The binder covers one side of a Streptomyces protein annotated as a transporter: a pair of strands and the turn joining them, the end of a helix, and the loop and strand that follow that helix. All structures and binding outcomes here come from computation, with none measured.

Target sequence, possibly a single domain: MEYPYVEVQARNTDGSRATVTFQFAGGDLPVSEADIVTAVSERLAAVPGVTGVTATRHHVEQTPL

Starting antibody Fv: VH: EVQLVESGGGLVQPGRSLRLSCTASGFTSPPPLMDWVRQAPGKGLEWVAEISLFGDTIHTEYAESVKGRFTISRDDSKSIVYLQMNSLRTEDTALYYCTRIGVPASEGESEHDLNVWGKGTTVTVSS VL: DIQMTQSPSSVSASVGDRVTITCRASQSVLFLLNWYQQKPGKAPKLLIYKATNLYSGVPSRFSGSGSGTDFTLTISSLQPEDFASYFCQQLKSFVKTFGGGTKVEME

Predicted structure:
Amino acid sequence: MEYPYVEVQARNTDGSRATVTFQFAGGDLPVSEADIVTAVSERLAAVPGVTGVTATRHHVEQTPL
Amino acid sequence: EVQLVESGGGLVQPGRSLRLSCTASGFTSPPPLMDWVRQAPGKGLEWVAEISLFGDTIHTEYAESVKGRFTISRDDSKSIVYLQMNSLRTEDTALYYCTRIGVPASEGESEHDLNVWGKGTTVTVSS
Amino acid sequence: DIQMTQSPSSVSASVGDRVTITCRASQSVLFLLNWYQQKPGKAPKLLIYKATNLYSGVPSRFSGSGSGTDFTLTISSLQPEDFASYFCQQLKSFVKTFGGGTKVEME
């Protein structure tokens, strides 16, 4: 997947896992990347038996020498 | 009756190692997630480590305070979870609980088995 | 790591009192928060999971509320068996930090 992207991982009491990856391109609609991350995280956290949900933003930083 | 029993605690000098064992009994199948939690004398609870198993994939997580020094492992054929503690420090002195920290997957199913704690085993790190 | 700040550190109360304990997270933990009770010399017992859900066998006088960063455990009418320490734990990150605890003791 091309940078930047978001990865949301959920873990269940039964040891199973789910991962959602997406890119948020933005636009004029009043909704942010953070709004989408929250919605995805809340939906996964609501799955019966889910004990943890972690979101990570993956990006590349370039620092001049 | 489901039960977790910790063992292997003791008095050791700083820099030494101990291996704790957690023996599970009464479960219909090995719990996929198992944790170690410690409590220093007169202090609160501190989460230490987690081990999870799904199929053949093992995943581990550690508290920052123990990362690189402690290793959690499991042997499901023996129903044992281990905590290998290396390079022990005085601040590792605590009662170590083995626990299953889970939440209900279905309403009304076996909720008694989802949150289980042992009685703990004491580790004292002292010169 | 997500820090959990629990308050008060202790409370003196009488049987029949309403007791309120709070936890604040350093960042949002959604609703992924457990509450535990611990009596001296005993292992903790789960009371509330996912912020508001009463665990099996826990009396209905216990309730949990909140989401995000601010959470509350309430004991509506304190009973003699409720004198104990109480801990919150976040499960949002896979590093499952606890609050510092609240001791509820007899006045």

Numbering is sequential along each chain. Binder residues are marked VH or VL, and unmarked residues are the target's. At the start, VH covers R11 and the turn around T13 and D14, with CDR-H3 reaching G49. VL lies along the helix from S41 to A46 and the strand from T51 to T54. Each round modifies the baseline, the best design so far.

## Round 1

VH L33Q replaces a leucine resting on T13, and VL K50M a lysine that hydrogen-bonds to the backbone of A45, V47 and V50. The pair ranks far worse, with no reliable pose. Methionine cannot donate those bonds at the helix end, a plausible cost, though the leucine may matter too.

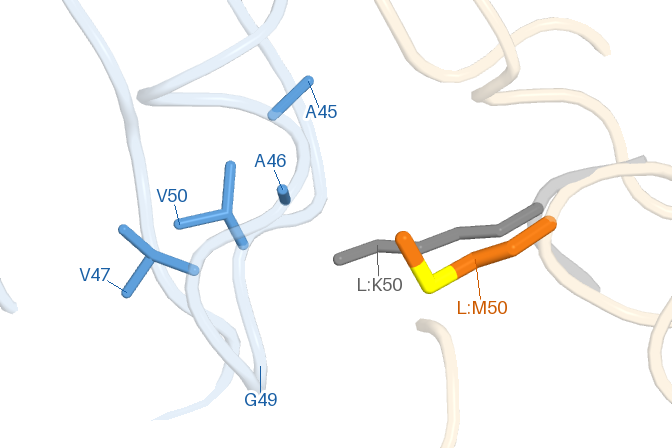
VL K50M on the baseline pose near A45, V47 and V50, with the old side chain gray, the new orange and target residues blue. Throughout, dashed lines are the polar contacts of just the one model drawn; some don't hold up in repeat predictions, and the text doesn't count them.

## Round 2

VH E50Y and H59W replace a salt bridge and a hydrogen bond to R11. VH V103T and VL K92E change residues whose backbones bond to T13 and V53, respectively. The set is computed to be strongly unfavorable. Its placement is uncertain, but two new aromatics may crowd R11.

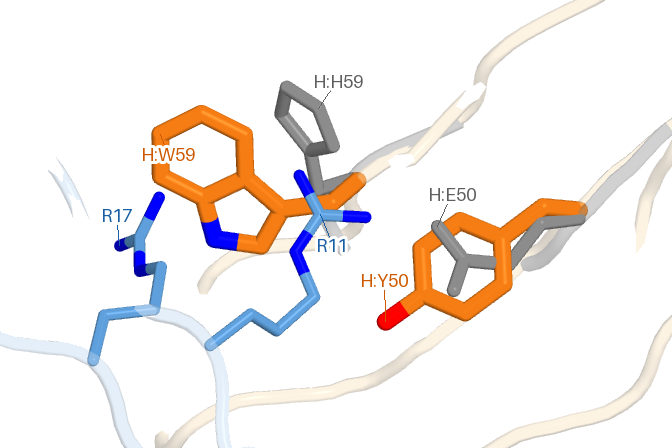
VH H59W and E50Y on the baseline pose, beside R11 and R17.

## Round 3

VH L53K and R100K alter residues grazing G15 and T13, VH H112R one without steady contact, and VL L91I one packed against T51. The variant ranks better and becomes the baseline. VL I91 keeps T51 and adds a backbone hydrogen bond with G52, while VH F54 gains R11. A closer fit along the strand may help, though no substitution is isolated.

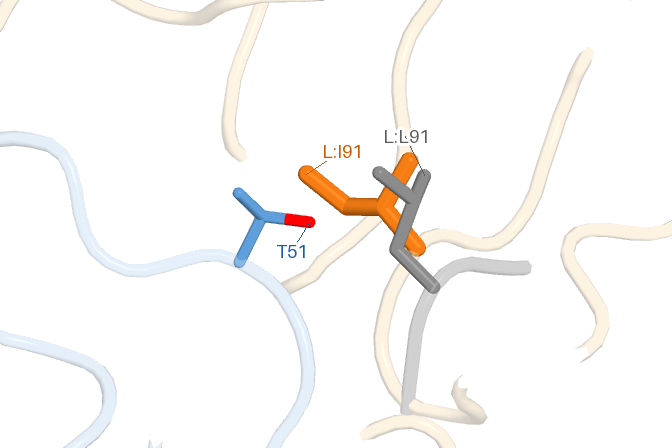
VL L91I beside T51.

## Round 4

VH F54Q removes a ring lying across R11 and G15 to R17, and VL F94N one against R11, G52 and T54. VH T57Y and A105T change light contacts with R17 and with P48 and G49. Affinity is expected to fall sharply. VH Q54 retains only S16 and VL N94 hardly reaches the target, suggesting that lost aromatic packing outweighs VH T105 settling on G49.

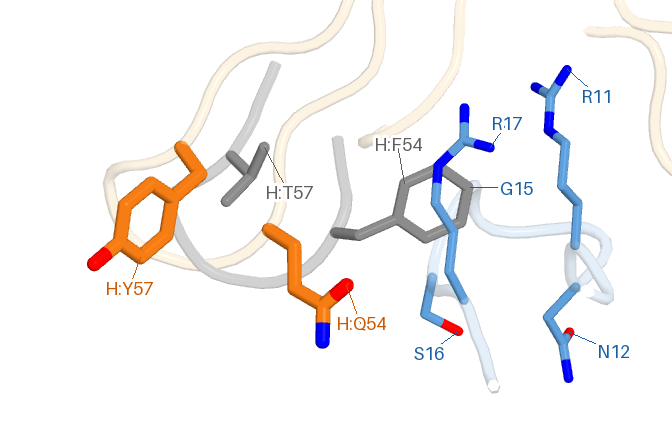
VH F54Q and T57Y near R11, G15, S16 and R17.

## Round 5

VH S106G trims a CDR-H3 serine that brushes P48. This is computed to be favorable and is carried forward. The glycine has no steady contact, but VH A105 now packs against P48 and VH R112 forms a salt bridge with D14, while VH P104 loses its backbone bond to G49. Added flexibility probably lets the loop resettle.

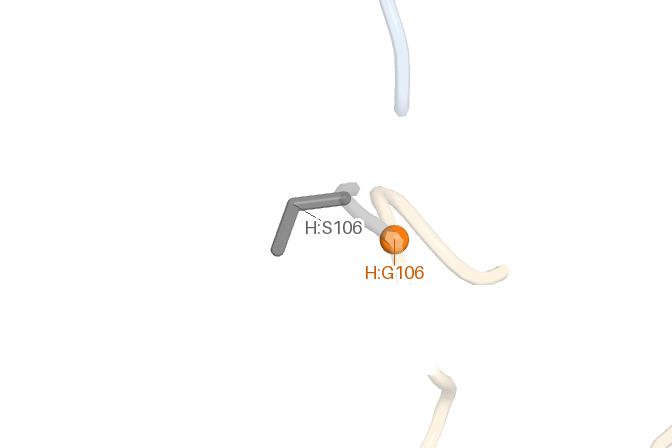
VH S106G, with no target residue near enough to draw.

## Round 6

VH A105Y enlarges the alanine against P48. It ranks worse. The tyrosine meets T13, D14 and G49 instead, and VH R112 loses its salt bridge. Although backbone bonds to T13 and G49 return, the ring seems to push the loop into a less suitable arrangement.

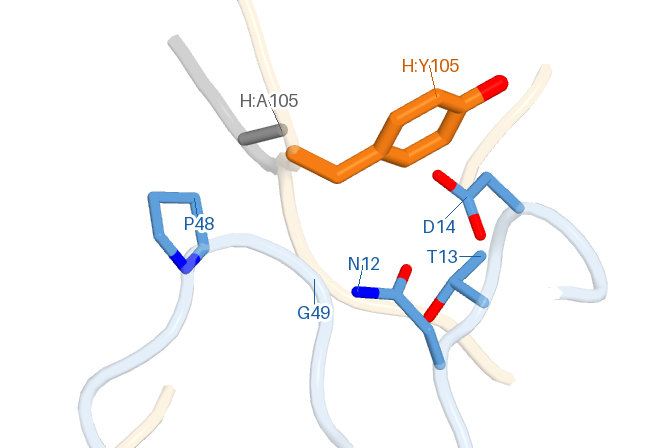
VH A105Y among T13, D14, P48 and G49.

## Round 7

VH F54N replaces the ring over R11 and G15 to R17, and VL L30D the leucine on helix residues S41 and E42. Together they are expected to reduce affinity greatly. VH N54 holds only G15, and VL D30 sits near the like-charged E42, so lost packing and repulsion may both contribute.

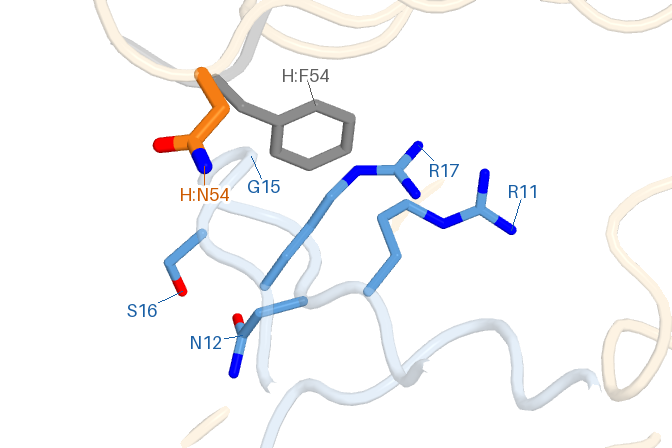
VH F54N near R11, G15, S16 and R17.

## Round 8

VH V103I changes a contact with T13, G49 and T51, and VH R112F the partner of D14. VL L32D replaces a leucine on A45 and V53, and VL K92P a residue backbone-bonded to V53. The result ranks far worse and cannot be placed with confidence. Likely liabilities are a charge on a nonpolar patch and proline's missing amide hydrogen.

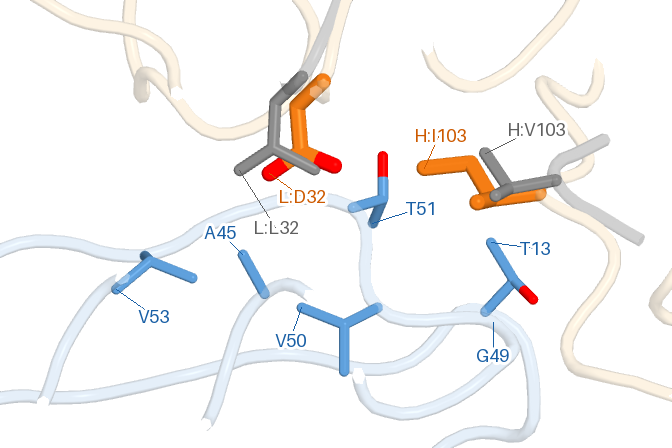
VH V103I and VL L32D on the baseline pose, near T13, A45, T51 and V53.

## Round 9

VH H59D and A105W alter a hydrogen bond to R17 and packing against P48. VL L30Y and K50W replace the leucine on S41 and E42 and the lysine bonded to the helix end. The combination is computed to be highly unfavorable. No dependable pose emerges, perhaps because three bulky rings fit poorly and the lysine's bonds are forfeited.

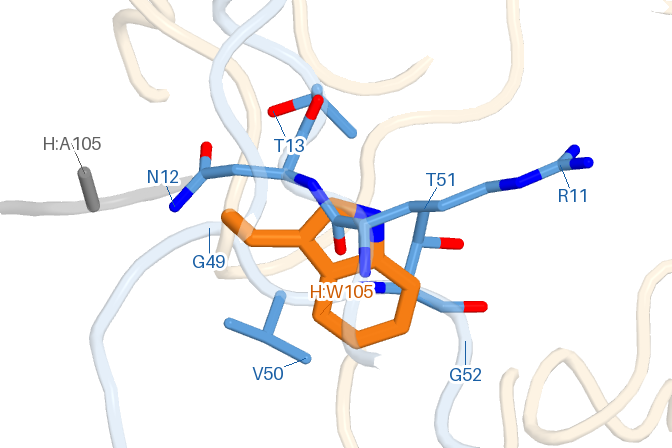
VH A105W on the baseline pose, near T13, G49 and T51.

## Round 10

VH R112Q removes the charge paired with D14, and VL L32V shortens the leucine on A45 and V53. The pair is expected to reduce affinity. VH Q112 makes no lasting contact and VL V32 shifts to T51, so both may lack the reach to hold their former partners.

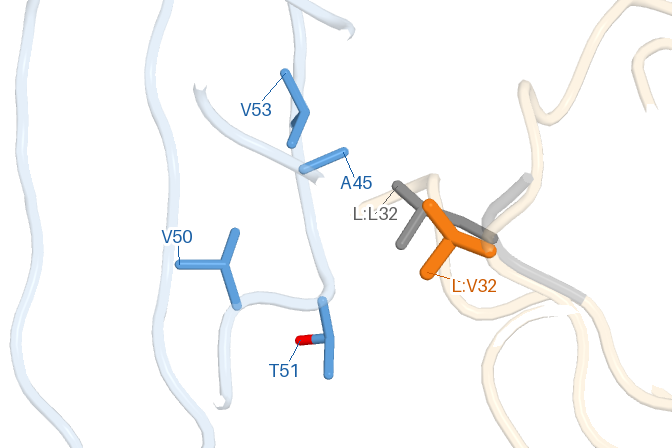
VL L32V with A45, T51 and V53.

## Round 11

VH S52D changes a serine grazing R11, and VL F94L the ring on R11, G52 and T54. This ranks far worse. VH D52 forms salt bridges with R11 and R17, but VL L94 loses G52, VH F54 loses R11 and G15, and VH P32 loses D14. The new charge pairs apparently cannot repay that packing.

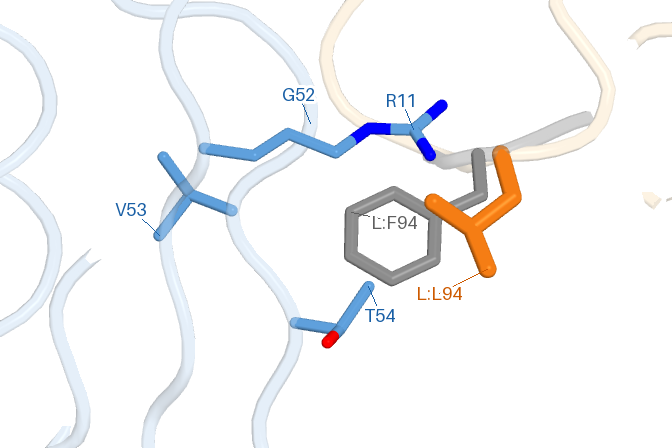
VL F94L beside R11, G52 and T54.

## Round 12

VH F54P and VL F94D replace both rings flanking R11, while VH P104Y and VL K96N change faint contacts with G49 and T51. The computed effect is strongly unfavorable. VH P54 keeps just G15 and S16, and VL D94 trades its packing for a salt bridge with R17. Uncovering R11 is a likely cost.

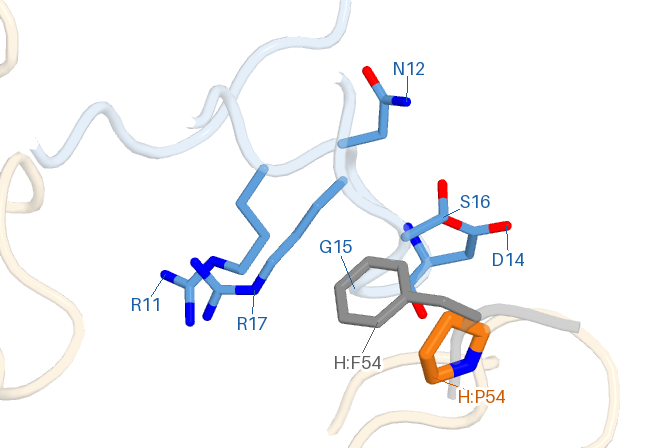
VH F54P near R11, G15, S16 and R17.

## Round 13

VL F31N replaces a ring on A45 and A46. VL I91L and K96L alter a firm and a faint contact with T51, and VH E111D a residue with no steady partner. The set ranks far worse. VL L91 still meets T51, VL N31 only skims A45, and packing on G15, R17 and E42 thins elsewhere. These scattered losses identify no single cause.

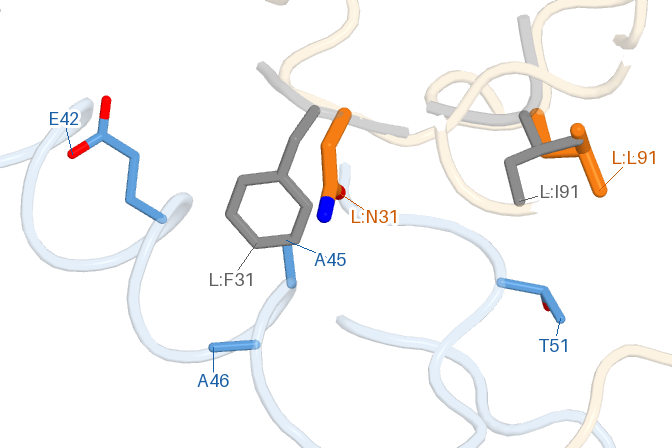
VL I91L and F31N with E42, A45, A46 and T51.

## Round 14

VH K53G removes a side chain brushing G15, and VH F54Y adds a hydroxyl to the ring over R11 and G15 to R17. Expected affinity drops. Neither new residue holds a steady contact; the hydroxyl may fit poorly, or the glycine may loosen CDR-H2.

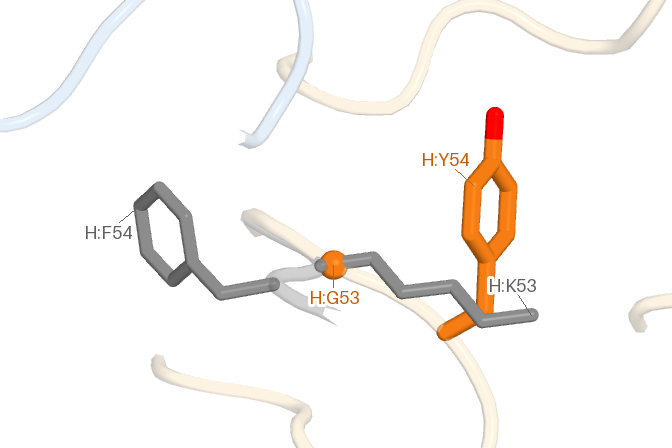
VH F54Y and K53G, with the baseline laid onto the new pose and no target residue near enough to draw.

## Round 15

VL F31N now comes alone, replacing the ring on A45 and A46. It ranks about the same, and the baseline stays. VL N31 scarcely touches A45 and VL L30 loses E42, while VL K92 gains packing on V53. The ring seems dispensable here, which points to the other substitutions, or their combination, in round 13.

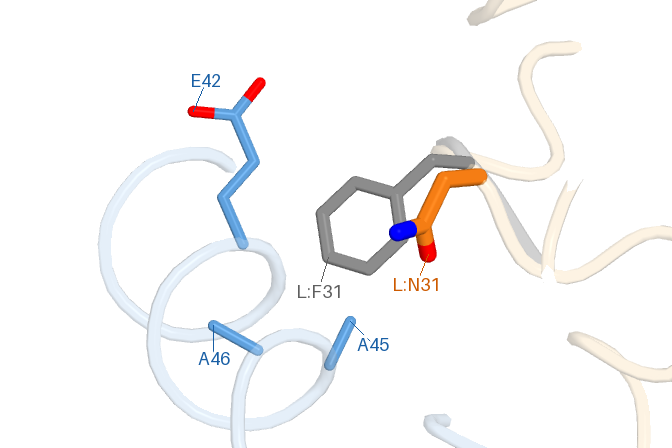
VL F31N beside E42, A45 and A46.

## Round 16

VH P104V and A105Y change residues next to G49 and P48. VL F31N again removes the ring on the helix, and VL F94Y adds a hydroxyl to the ring on R11, G52 and T54. The group is computed to be very unfavorable, leaving no trustworthy pose. VH A105Y was costly alone, and the others may compound it.

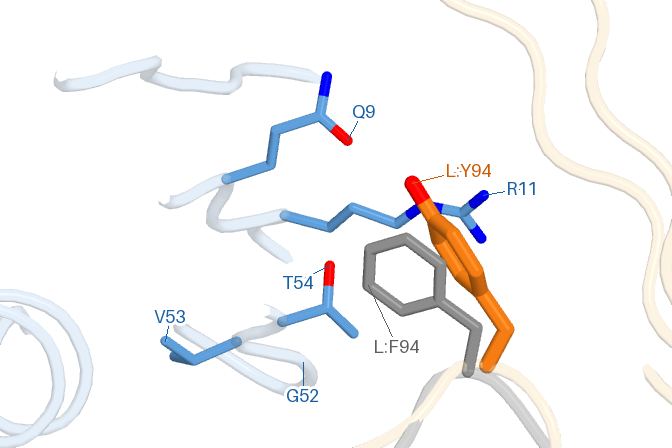
VL F94Y on the baseline pose, near Q9, R11, G52 and T54.

## Round 17

VH V103E replaces the valine on T13, G49 and T51, and VH R112H returns the salt-bridge partner of D14 to histidine. The pair is expected to enhance affinity and joins the baseline. VH E103 packs against G49 and hydrogen-bonds to its backbone, VH H112 rests on D14 without the bridge, and VL F31 gains E42. A polar partner may suit the exposed loop backbone, though the two effects cannot be separated.

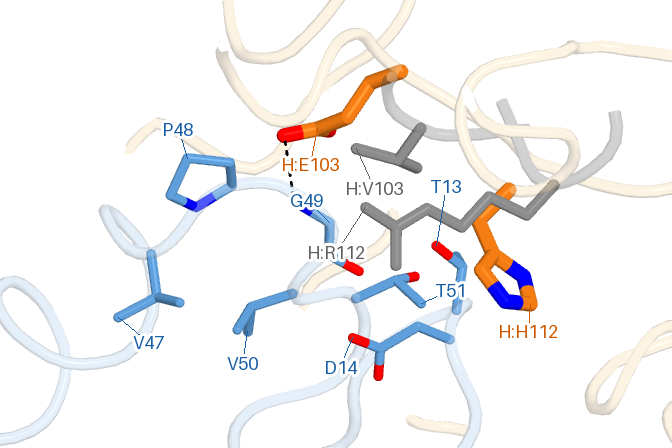
VH V103E and R112H near T13, D14, G49 and T51.

## Round 18

VH H112P replaces the histidine on D14, and VL F31N the ring now spanning E42, A45 and A46. This variant ranks worse. VH P112 leaves the target, VL N31 only grazes A45, and VL K50 loses its bond to V50. Proline is the likelier cause, although the ring may matter more in this baseline than before.

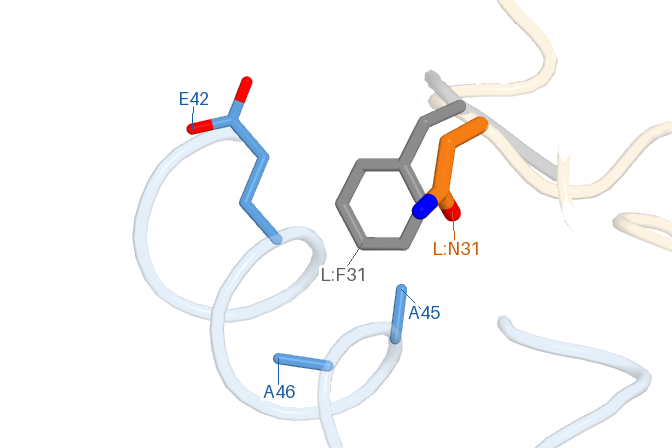
VL F31N facing E42, A45 and A46.

## What the predictions favor

The best design is the round 17 variant, which ranks far better than the start and has a confidently predicted interface. It carries VH L53K, R100K, V103E and S106G, plus VL L91I.

Final sequence: VH: EVQLVESGGGLVQPGRSLRLSCTASGFTSPPPLMDWVRQAPGKGLEWVAEISKFGDTIHTEYAESVKGRFTISRDDSKSIVYLQMNSLRTEDTALYYCTKIGEPAGEGESEHDLNVWGKGTTVTVSS VL: DIQMTQSPSSVSASVGDRVTITCRASQSVLFLLNWYQQKPGKAPKLLIYKATNLYSGVPSRFSGSGSGTDFTLTISSLQPEDFASYFCQQIKSFVKTFGGGTKVEME

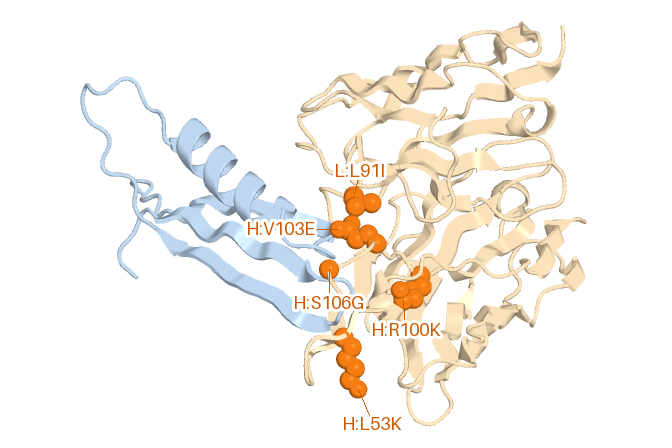
The final complex, with the target pale blue, the binder pale orange and side chains that differ from the start as orange spheres.

The predictions favor phenylalanines at VH 54 and VL 94, flanking R11. Every variant replacing either ranks lower, though always alongside other substitutions. On the helix and adjoining strand they favor leucines at VL 30 and 32, a lysine at VL 50 to bond with the backbone at the helix end, and backbone pairing from VL I91 and K92 to G52 and V53. The ring at VL 31 appears less important.

In CDR-H3, the preferred combination is small residues at VH 105 and 106, glutamate at VH 103 against G49, and a side chain at VH 112 that reaches D14, with no salt bridge required. The predictions argue against bulky rings at VH 105, an acid beside E42 or on the A45 and V53 patch, and giving up packing around R11 in exchange for charge pairs.